Target: phage protein.

Target sequence: MKYYHVTPVKNMVAIQKDGLKPETFLAENIELARAFAVLYGWSPYALFEVNISSNAVVISDDHNEEYFKALLKTDSAKCYMTFNDIAKENLTLLGVWEFDRP

Starting minibinder sequence: MSKLSKKEAKKKIKEIEKSFEDFVKRMMKSERPVNVEDPENLKKALSKNSIAEELYYGQQLQAELYKVKAYLKKLLQ

Backbone model:
């Protein structure tokens, strides 16, 4: 399964070297991940694609799924948390983005 | 003049949600890539603070929306 993680760019090099820690939040799709970067004010941010077994995650209820479904005009806006470390070999940096100044 | 009616409360909730939705969409549409293979661009990106006033404002608006929604839901019961 593919999942998506966003983080402030300052964390990018460490994640590329060491992977992701347990209990890292993962979004089911890129648009949801980007919405989280906006909400937390992470600009510039790095976007990682995480390729792991669905058995390695649990669904997270910490976010308001119904709010994000409405925001993104989608039928699903699920998030997950990992059980264990995620090795760097399972990560792909998709890029770094920034938002306009508000 | 009376306090908020149920109809007015529902309208205010939708207006607040729309305003925050518009803010988030505007920020997402402004996204542009940063070429981090260029060492100077990477250095610049790492030196930036991540919080901008409008992004901070968006977070504060969400917090106030939650408080207003809780109050208005109480009125709707």
């Amino acid at each position: 399964m593919k999942y998506y993680h966003v983080t402030p760019v300052k964390n990018m090099v460490a994640i590329q070297k060491d992977g992701l820690k347990p209990e890292t939040f993962l979004a089911e799709n890129i648009e949801l991940a980007r919405a989280f970067a906006v909400l937390y004010g992470w600009s510039p941010y790095a976007l990682f694609e995480v390729n792991i077994s669905s058995n390695a995650v649990v669904i997270s209820d910490d976010h308001n799924e119904e709010y994000f479904k409405a925001l993104l005009k989608t039928d699903s806006a699920k998030c997950y948390m990992t059980f264990n470390d995620i090795a760097k070999e399972n990560l792909t940096l998709l890029g770094v983005w920034e938002f306009d100044r508000p | 003049m009376s306090k908020l009616s149920k109809k007015e409360a529902k309208k205010k909730i939708k207006e607040i949600e729309k305003s925050f939705e518009d803010f988030v969409k505007r920020m997402m549409k402004s996204e542009r890539p940063v070429n981090v293979e260029d060492p100077e661009n990477l250095k610049k990106a790492l030196s930036k603070n991540s919080i901008a006033e409008e992004l901070y404002y968006g977070q504060q608006l969400q917090a106030e929306l939650y408080k207003v929604k809780a109050y208005l839901k109480k009125l709707l019961q």

All structures and outcomes here were computed, so they are predictions rather than measurements.

The first design carried R32I. In the binder's strand, R32 had paired its backbone with target E98 and formed salt bridges with target E98 and D100. The modelled complex was likely no tighter or looser than that of the starting sequence, which remained the running best. I32 kept the backbone pairing and lay against both acidic residues, suggesting that the salt bridges were dispensable.

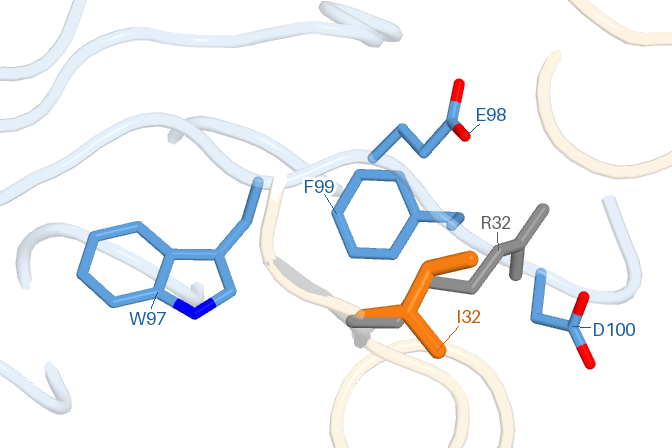
R32I beside target E98 and D100, with the old side chain in gray, the new one in orange and target residues in blue. Only one of the repeated predictions is pictured each time, with dashes for its possible hydrogen bonds; the description keeps to bonds found in a majority of the models.

The next design combined M28F in helix 1 with Q59M in helix 3. M28 had touched target A35, and Q59 target Y40. This binder was expected to bind more avidly than the running best, and both substitutions were carried forward. F28 spread across target R34, A35 and V38, while M59 stayed on Y40. The ring probably covered the target helix more fully, though this comparison did not separate the two changes.

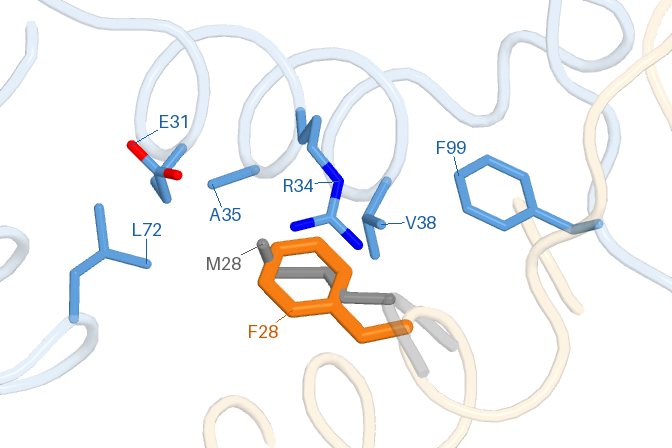
M28F near target R34, A35 and V38.

E31A replaced a strand glutamate that had formed a salt bridge with target R34, hydrogen-bonded to Y45 and rested against Y45, W97 and F99. Introduced into the binder, it lowered the predicted affinity and was dropped. A31 touched only target F99, and a methyl group presumably could not make up for the lost polar bonds.

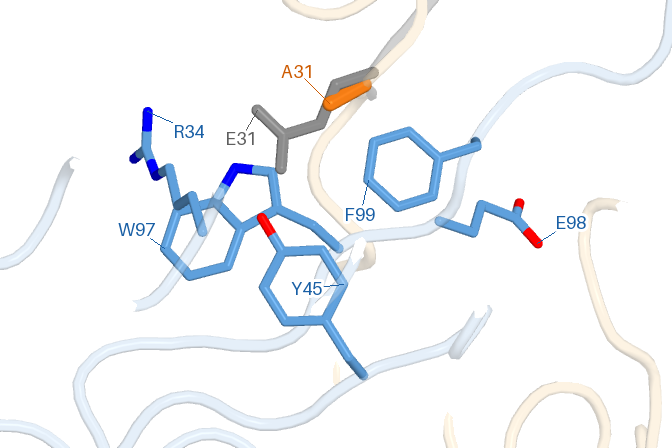
E31A among target R34, Y45, W97 and F99.

F28L exchanged the ring lying on target R34, A35 and V38 for a branched side chain. According to the prediction, the binder became worse at holding the target, so F28 stayed. Leucine reached R34 and V38 but not A35, and binder S30 lost its backbone hydrogen bond to target D100. Hydrophobicity alone seemed insufficient here.

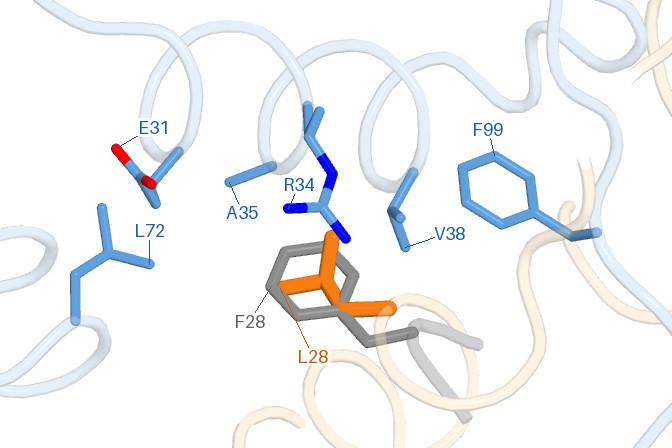
F28L beside target R34, A35 and V38.

K43E in helix 2 and A63Q in helix 3 changed residues with no lasting target contact. When the pair was tried, modelled binding dropped, and neither was kept. E43 still had no steady partner and Q63 only grazed target Y40, while helix 1 lost contacts with target L39, Y67 and L71. The contacts did not reveal which substitution was responsible.

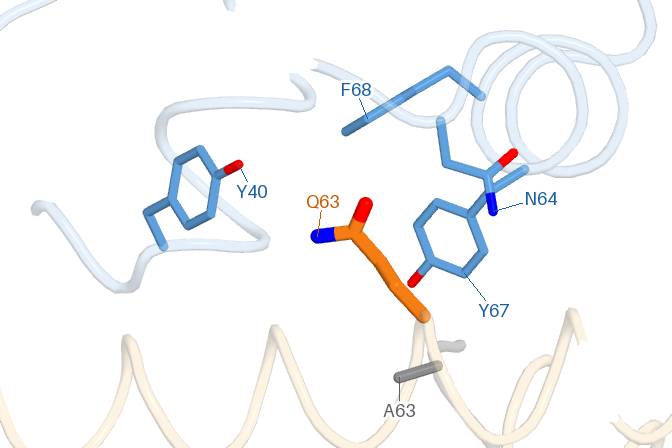
A63Q near target Y40, N64 and Y67, with the old binder laid onto the new pose.

E31N put a shorter, neutral amide in place of the glutamate bonded to target R34 and Y45. The predicted complex was likely looser than with the running best, and E31 was retained. N31 kept a hydrogen bond to Y45 and contact with target W97, but lost the salt bridge and the packing against Y45 and F99. Charge and reach probably both mattered.

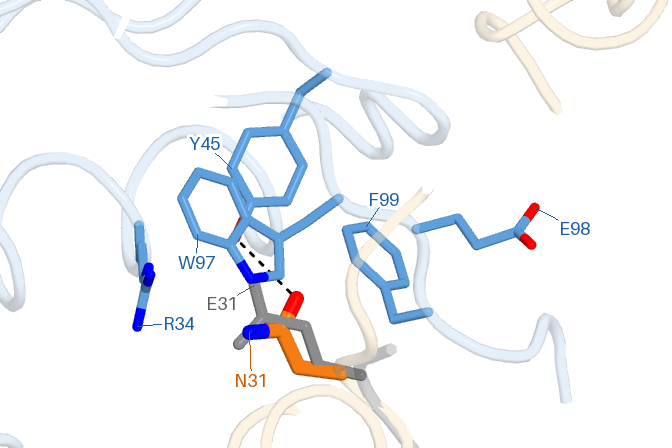
E31N with target R34, Y45 and W97.

K48L altered a loop lysine that had leaned on target P44 and formed a salt bridge with E98. The binder was expected to bind about as avidly as the running best, which stayed unchanged. Leucine still met P44, so the lost charge pair apparently contributed little.

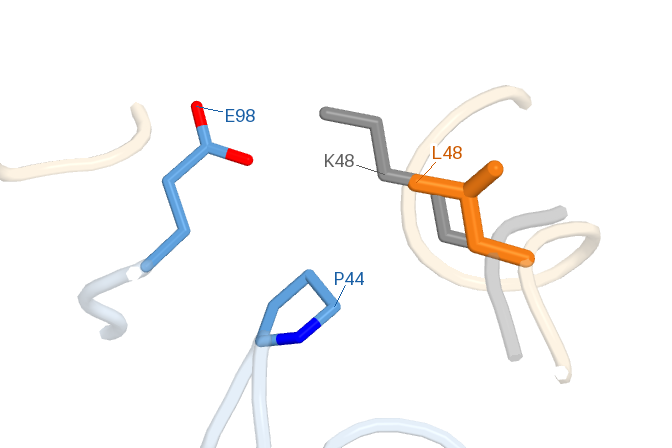
K48L next to target P44 and E98.

Another design paired S50Y with A63Q. Loop residue S50 had only brushed target G41, W42 and S43, and A63 had no stable contact. Together the substitutions left the predicted affinity about the same and were not adopted. Y50 met target P8, K10 and W42 through P44, hydrogen-bonding to the K10 backbone, while Q63 bonded to target N64 and touched Y67. Binder F20 came away from target Y67 and L71, which may have offset those gains.

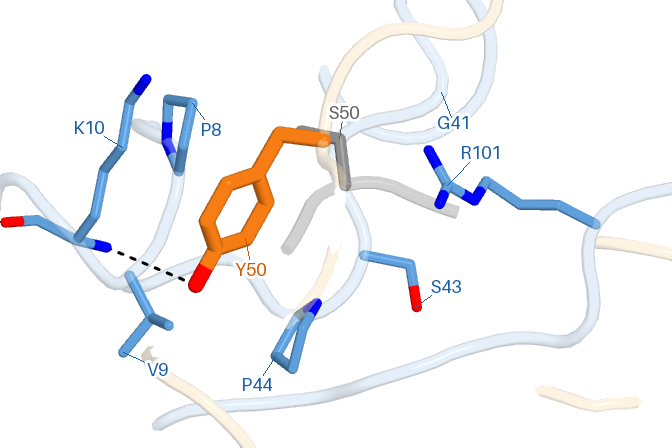
S50Y near target P8, K10, S43 and P44.

F28M restored methionine where the ring had covered target R34, A35 and V38, leaving M59 in place. The prediction made this binder worse at holding the target, and it was set aside. M28 touched only R34. This reversal isolated position 28 and supported a benefit from the broad, rigid phenylalanine itself.

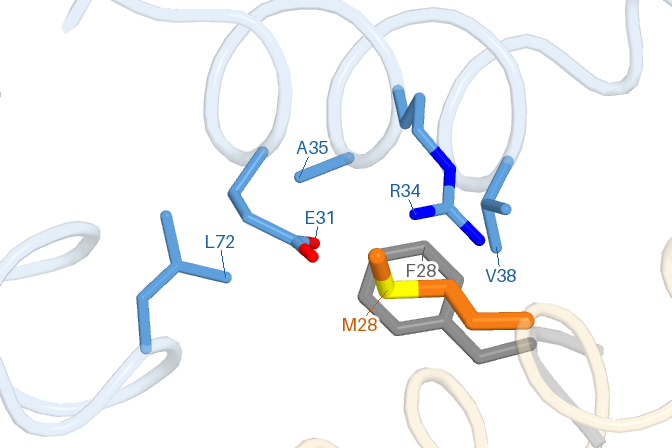
F28M alongside target R34, A35 and V38.

E31R and R32A changed neighbouring strand residues. E31 had bonded to target R34 and Y45, and R32 to target D100 and the E98 backbone. With both in place, modelled binding fell sharply, and the design was discarded. The binder could not be placed reliably, so its contacts were unknown. Repulsion between R31 and target R34 was plausible, although the effect of R32A could not be separated.

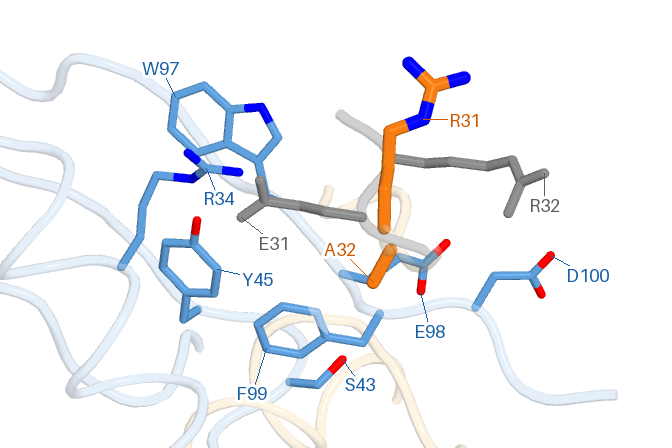
E31R and R32A laid onto the earlier design's pose, near target R34, Y45, E98 and D100.

S50Y was then combined with K67E in helix 3. S50 had skimmed target G41 through S43, and K67 had no consistent partner. The computed complex was likely tighter, and this design became the running best. Y50 lay against target G41 and paired its backbone with S43, while E67 made no steady contact. Better anchoring of the loop may have helped, but an indirect effect of the charge reversal was also possible.

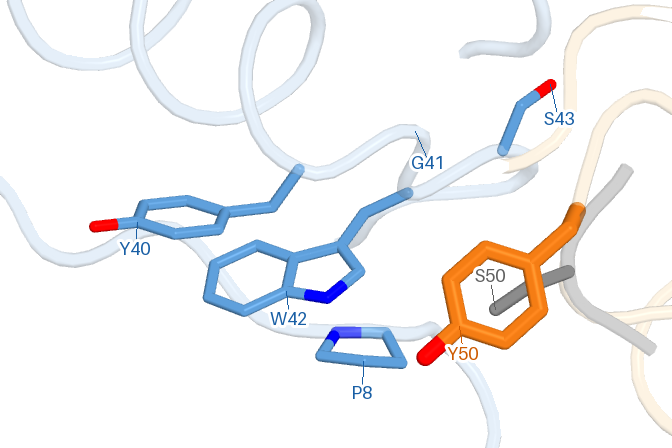
S50Y beside target G41, W42 and S43.

E21P and V24L replaced two helix 1 residues that had both touched target L71. The binder was expected to bind less avidly than the running best, so neither was kept. Both new residues still met L71, and L24 added target A35 and V38, but binder M59 and Q62 lost target Y40 and L39, respectively. Proline, which lacks a backbone NH, may have disturbed helix 1, or the larger leucine may have displaced helix 3.

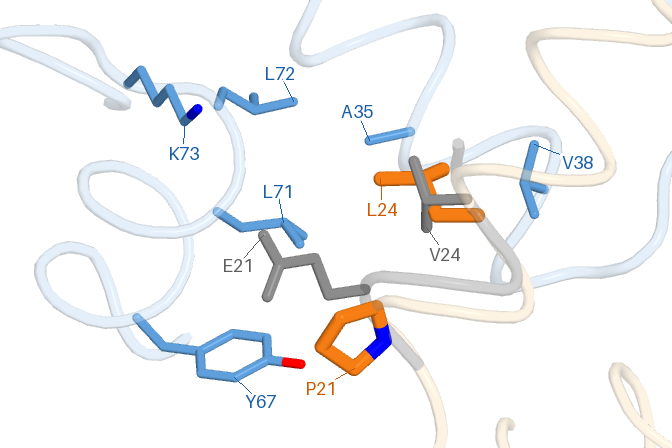
V24L and E21P near target A35, V38 and L71.

Q62M replaced a helix 3 glutamine that had rested on target L39. Introduced into the binder, it improved the predicted affinity and was carried forward. The binder shifted on the target, bringing M62 against target Y67 and L71. Binder F20 left target L39 and Y67 and gained A70, while M27 reached target A35. A flexible, nonpolar side chain probably suited this hydrophobic patch, though the gain may have been spread over the rearranged interface.

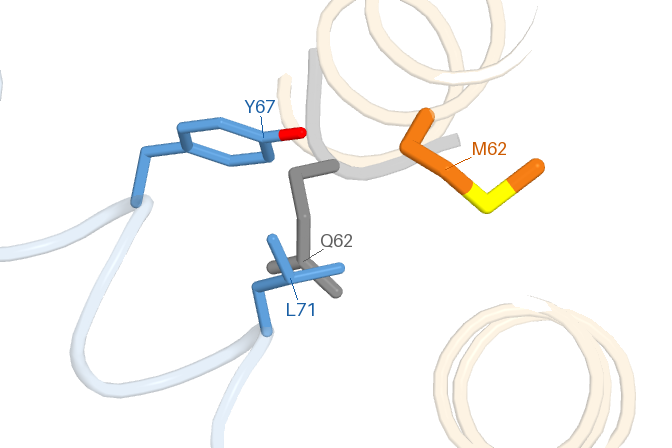
Q62M with target Y67 and L71, the old binder laid onto the new pose.

M59F changed a methionine that by then nestled among target A35, V38, L39, Y67 and L71, its backbone hydrogen-bonded to Y67. According to the prediction, the binder held the target less well, and M59 stayed. F59 kept those neighbours and added target F68, but lost the hydrogen bond. The rigid ring possibly fitted this pocket less comfortably than a flexible chain.

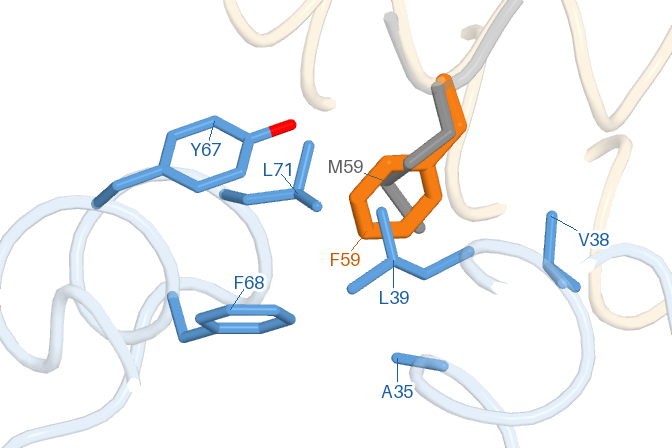
M59F among target A35, V38, L39, Y67, F68 and L71.

E31Q and R32Y removed the strand's charges, which had paired E31 with target R34 and R32 with target E98 and D100. When they were tried, binding dropped steeply in the model, and the running best stood. No trustworthy arrangement of the complex emerged. Loss of the carboxylate fitted the other results at position 31, but the bulky tyrosine may also have contributed.

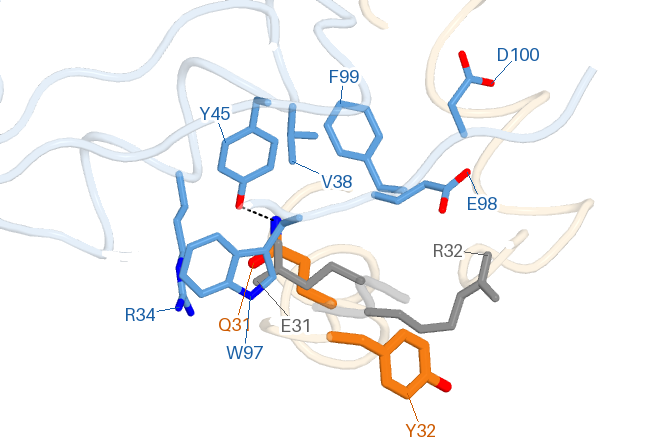
E31Q and R32Y with target R34, Y45, E98 and D100.

A52N altered a loop alanine that had touched target F99 and paired its backbone with G41. The modelled complex was likely tighter than with the running best, and N52 was adopted. It stayed on F99 and traded the G41 bond for a hydrogen bond to the backbone of target D100. The amide probably gave the loop an anchor that a methyl group could not.

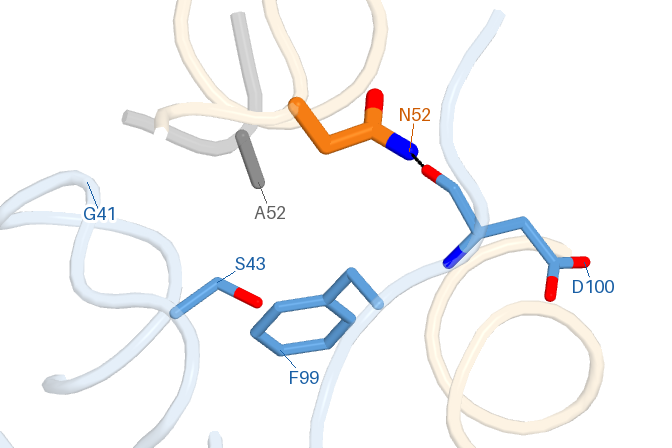
A52N near target G41, F99 and D100.

I51F enlarged the adjacent loop residue, which had lain against target G41. This binder was expected to bind less avidly and was not kept. F51 still touched only G41, while binder Y50 lost a hydrogen bond to target S43 and contact with P44, and binder L46 left target V13. The ring seemed to unsettle its neighbours without finding new partners.

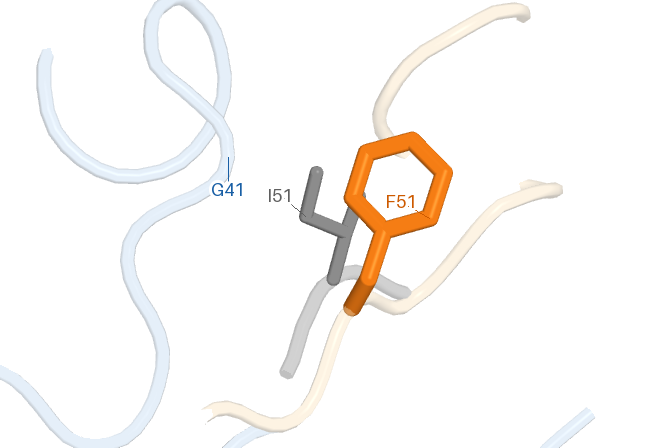
I51F beside target G41.

N52S came together with Y66E. N52 had engaged target F99 and D100, and Y66 in helix 3 had covered target E66, Y67 and A70. The pair severely compromised the predicted affinity and was rejected. The binder's placement was too uncertain to assign contacts. The new glutamate may have repelled target E66, and serine may have fallen short of D100, but neither substitution was tested alone.

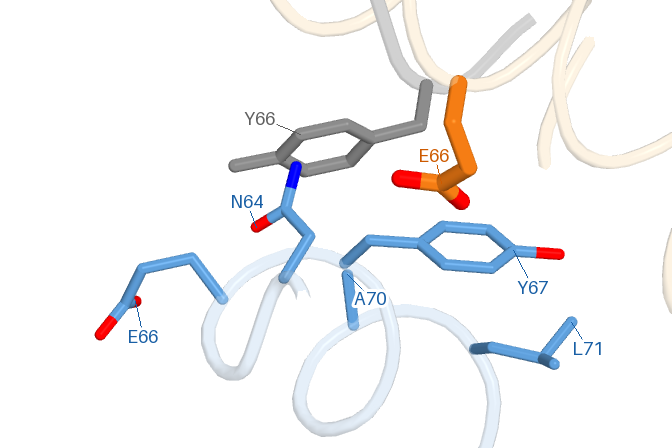
Y66E laid onto the earlier design's pose, near target E66, Y67 and A70.

Y50T replaced a tyrosine that had come to lie against target S43, P44 and R101, with hydrogen bonds to S43, E98 and the F99 backbone. The prediction made the binder far worse at holding the target, so Y50 remained. T50 kept only the backbone pairing with S43. Threonine was presumably too short to span the two target segments.

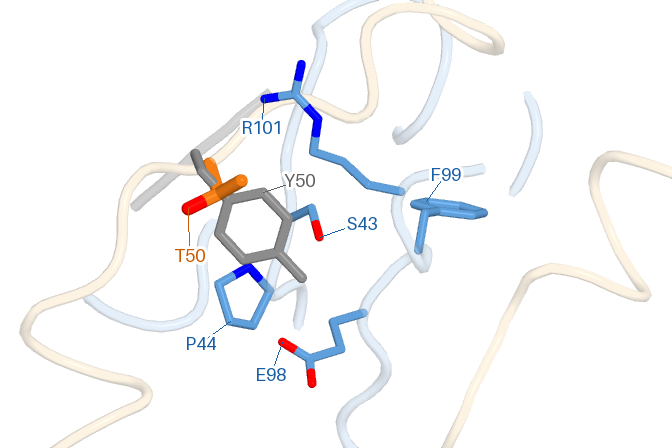
Y50T among target S43, P44, E98, F99 and R101.

The best design overall carried M28F, S50Y, A52N, Q59M, Q62M and K67E. It was predicted to bind far better than the start, with a confidently modelled interface.

Final sequence: MSKLSKKEAKKKIKEIEKSFEDFVKRMFKSERPVNVEDPENLKKALSKNYINEELYYGMQLMAELYEVKAYLKKLLQ

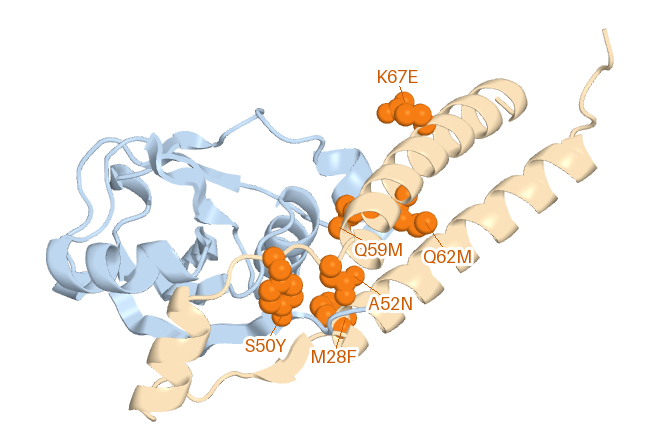
The whole final complex, with the target in pale blue, the binder in pale orange and side chains that differ from the start as orange spheres.

The predictions favored a binder that paired its backbone with target V96, E98 and D100 and kept glutamate at position 31, facing target R34 and Y45. Against the target's helices, they favored phenylalanine at binder position 28 and flexible, nonpolar methionines at 59 and 62, with F20, V24, M27 and Y66 packed around them. In the binder's loop, they favored a long, hydrogen-bonding aromatic at 50, isoleucine at 51 and asparagine at 52. Salt bridges from binder positions 32 and 48 each appeared optional.

The predictions disfavored shortening and neutralizing binder E31, leucine or methionine at 28, threonine at 50, and phenylalanine at 51 or 59. The pairs K43E with A63Q, E21P with V24L, N52S with Y66E, and both double substitutions at 31 and 32 also fared worse in the models, although their individual effects were unresolved.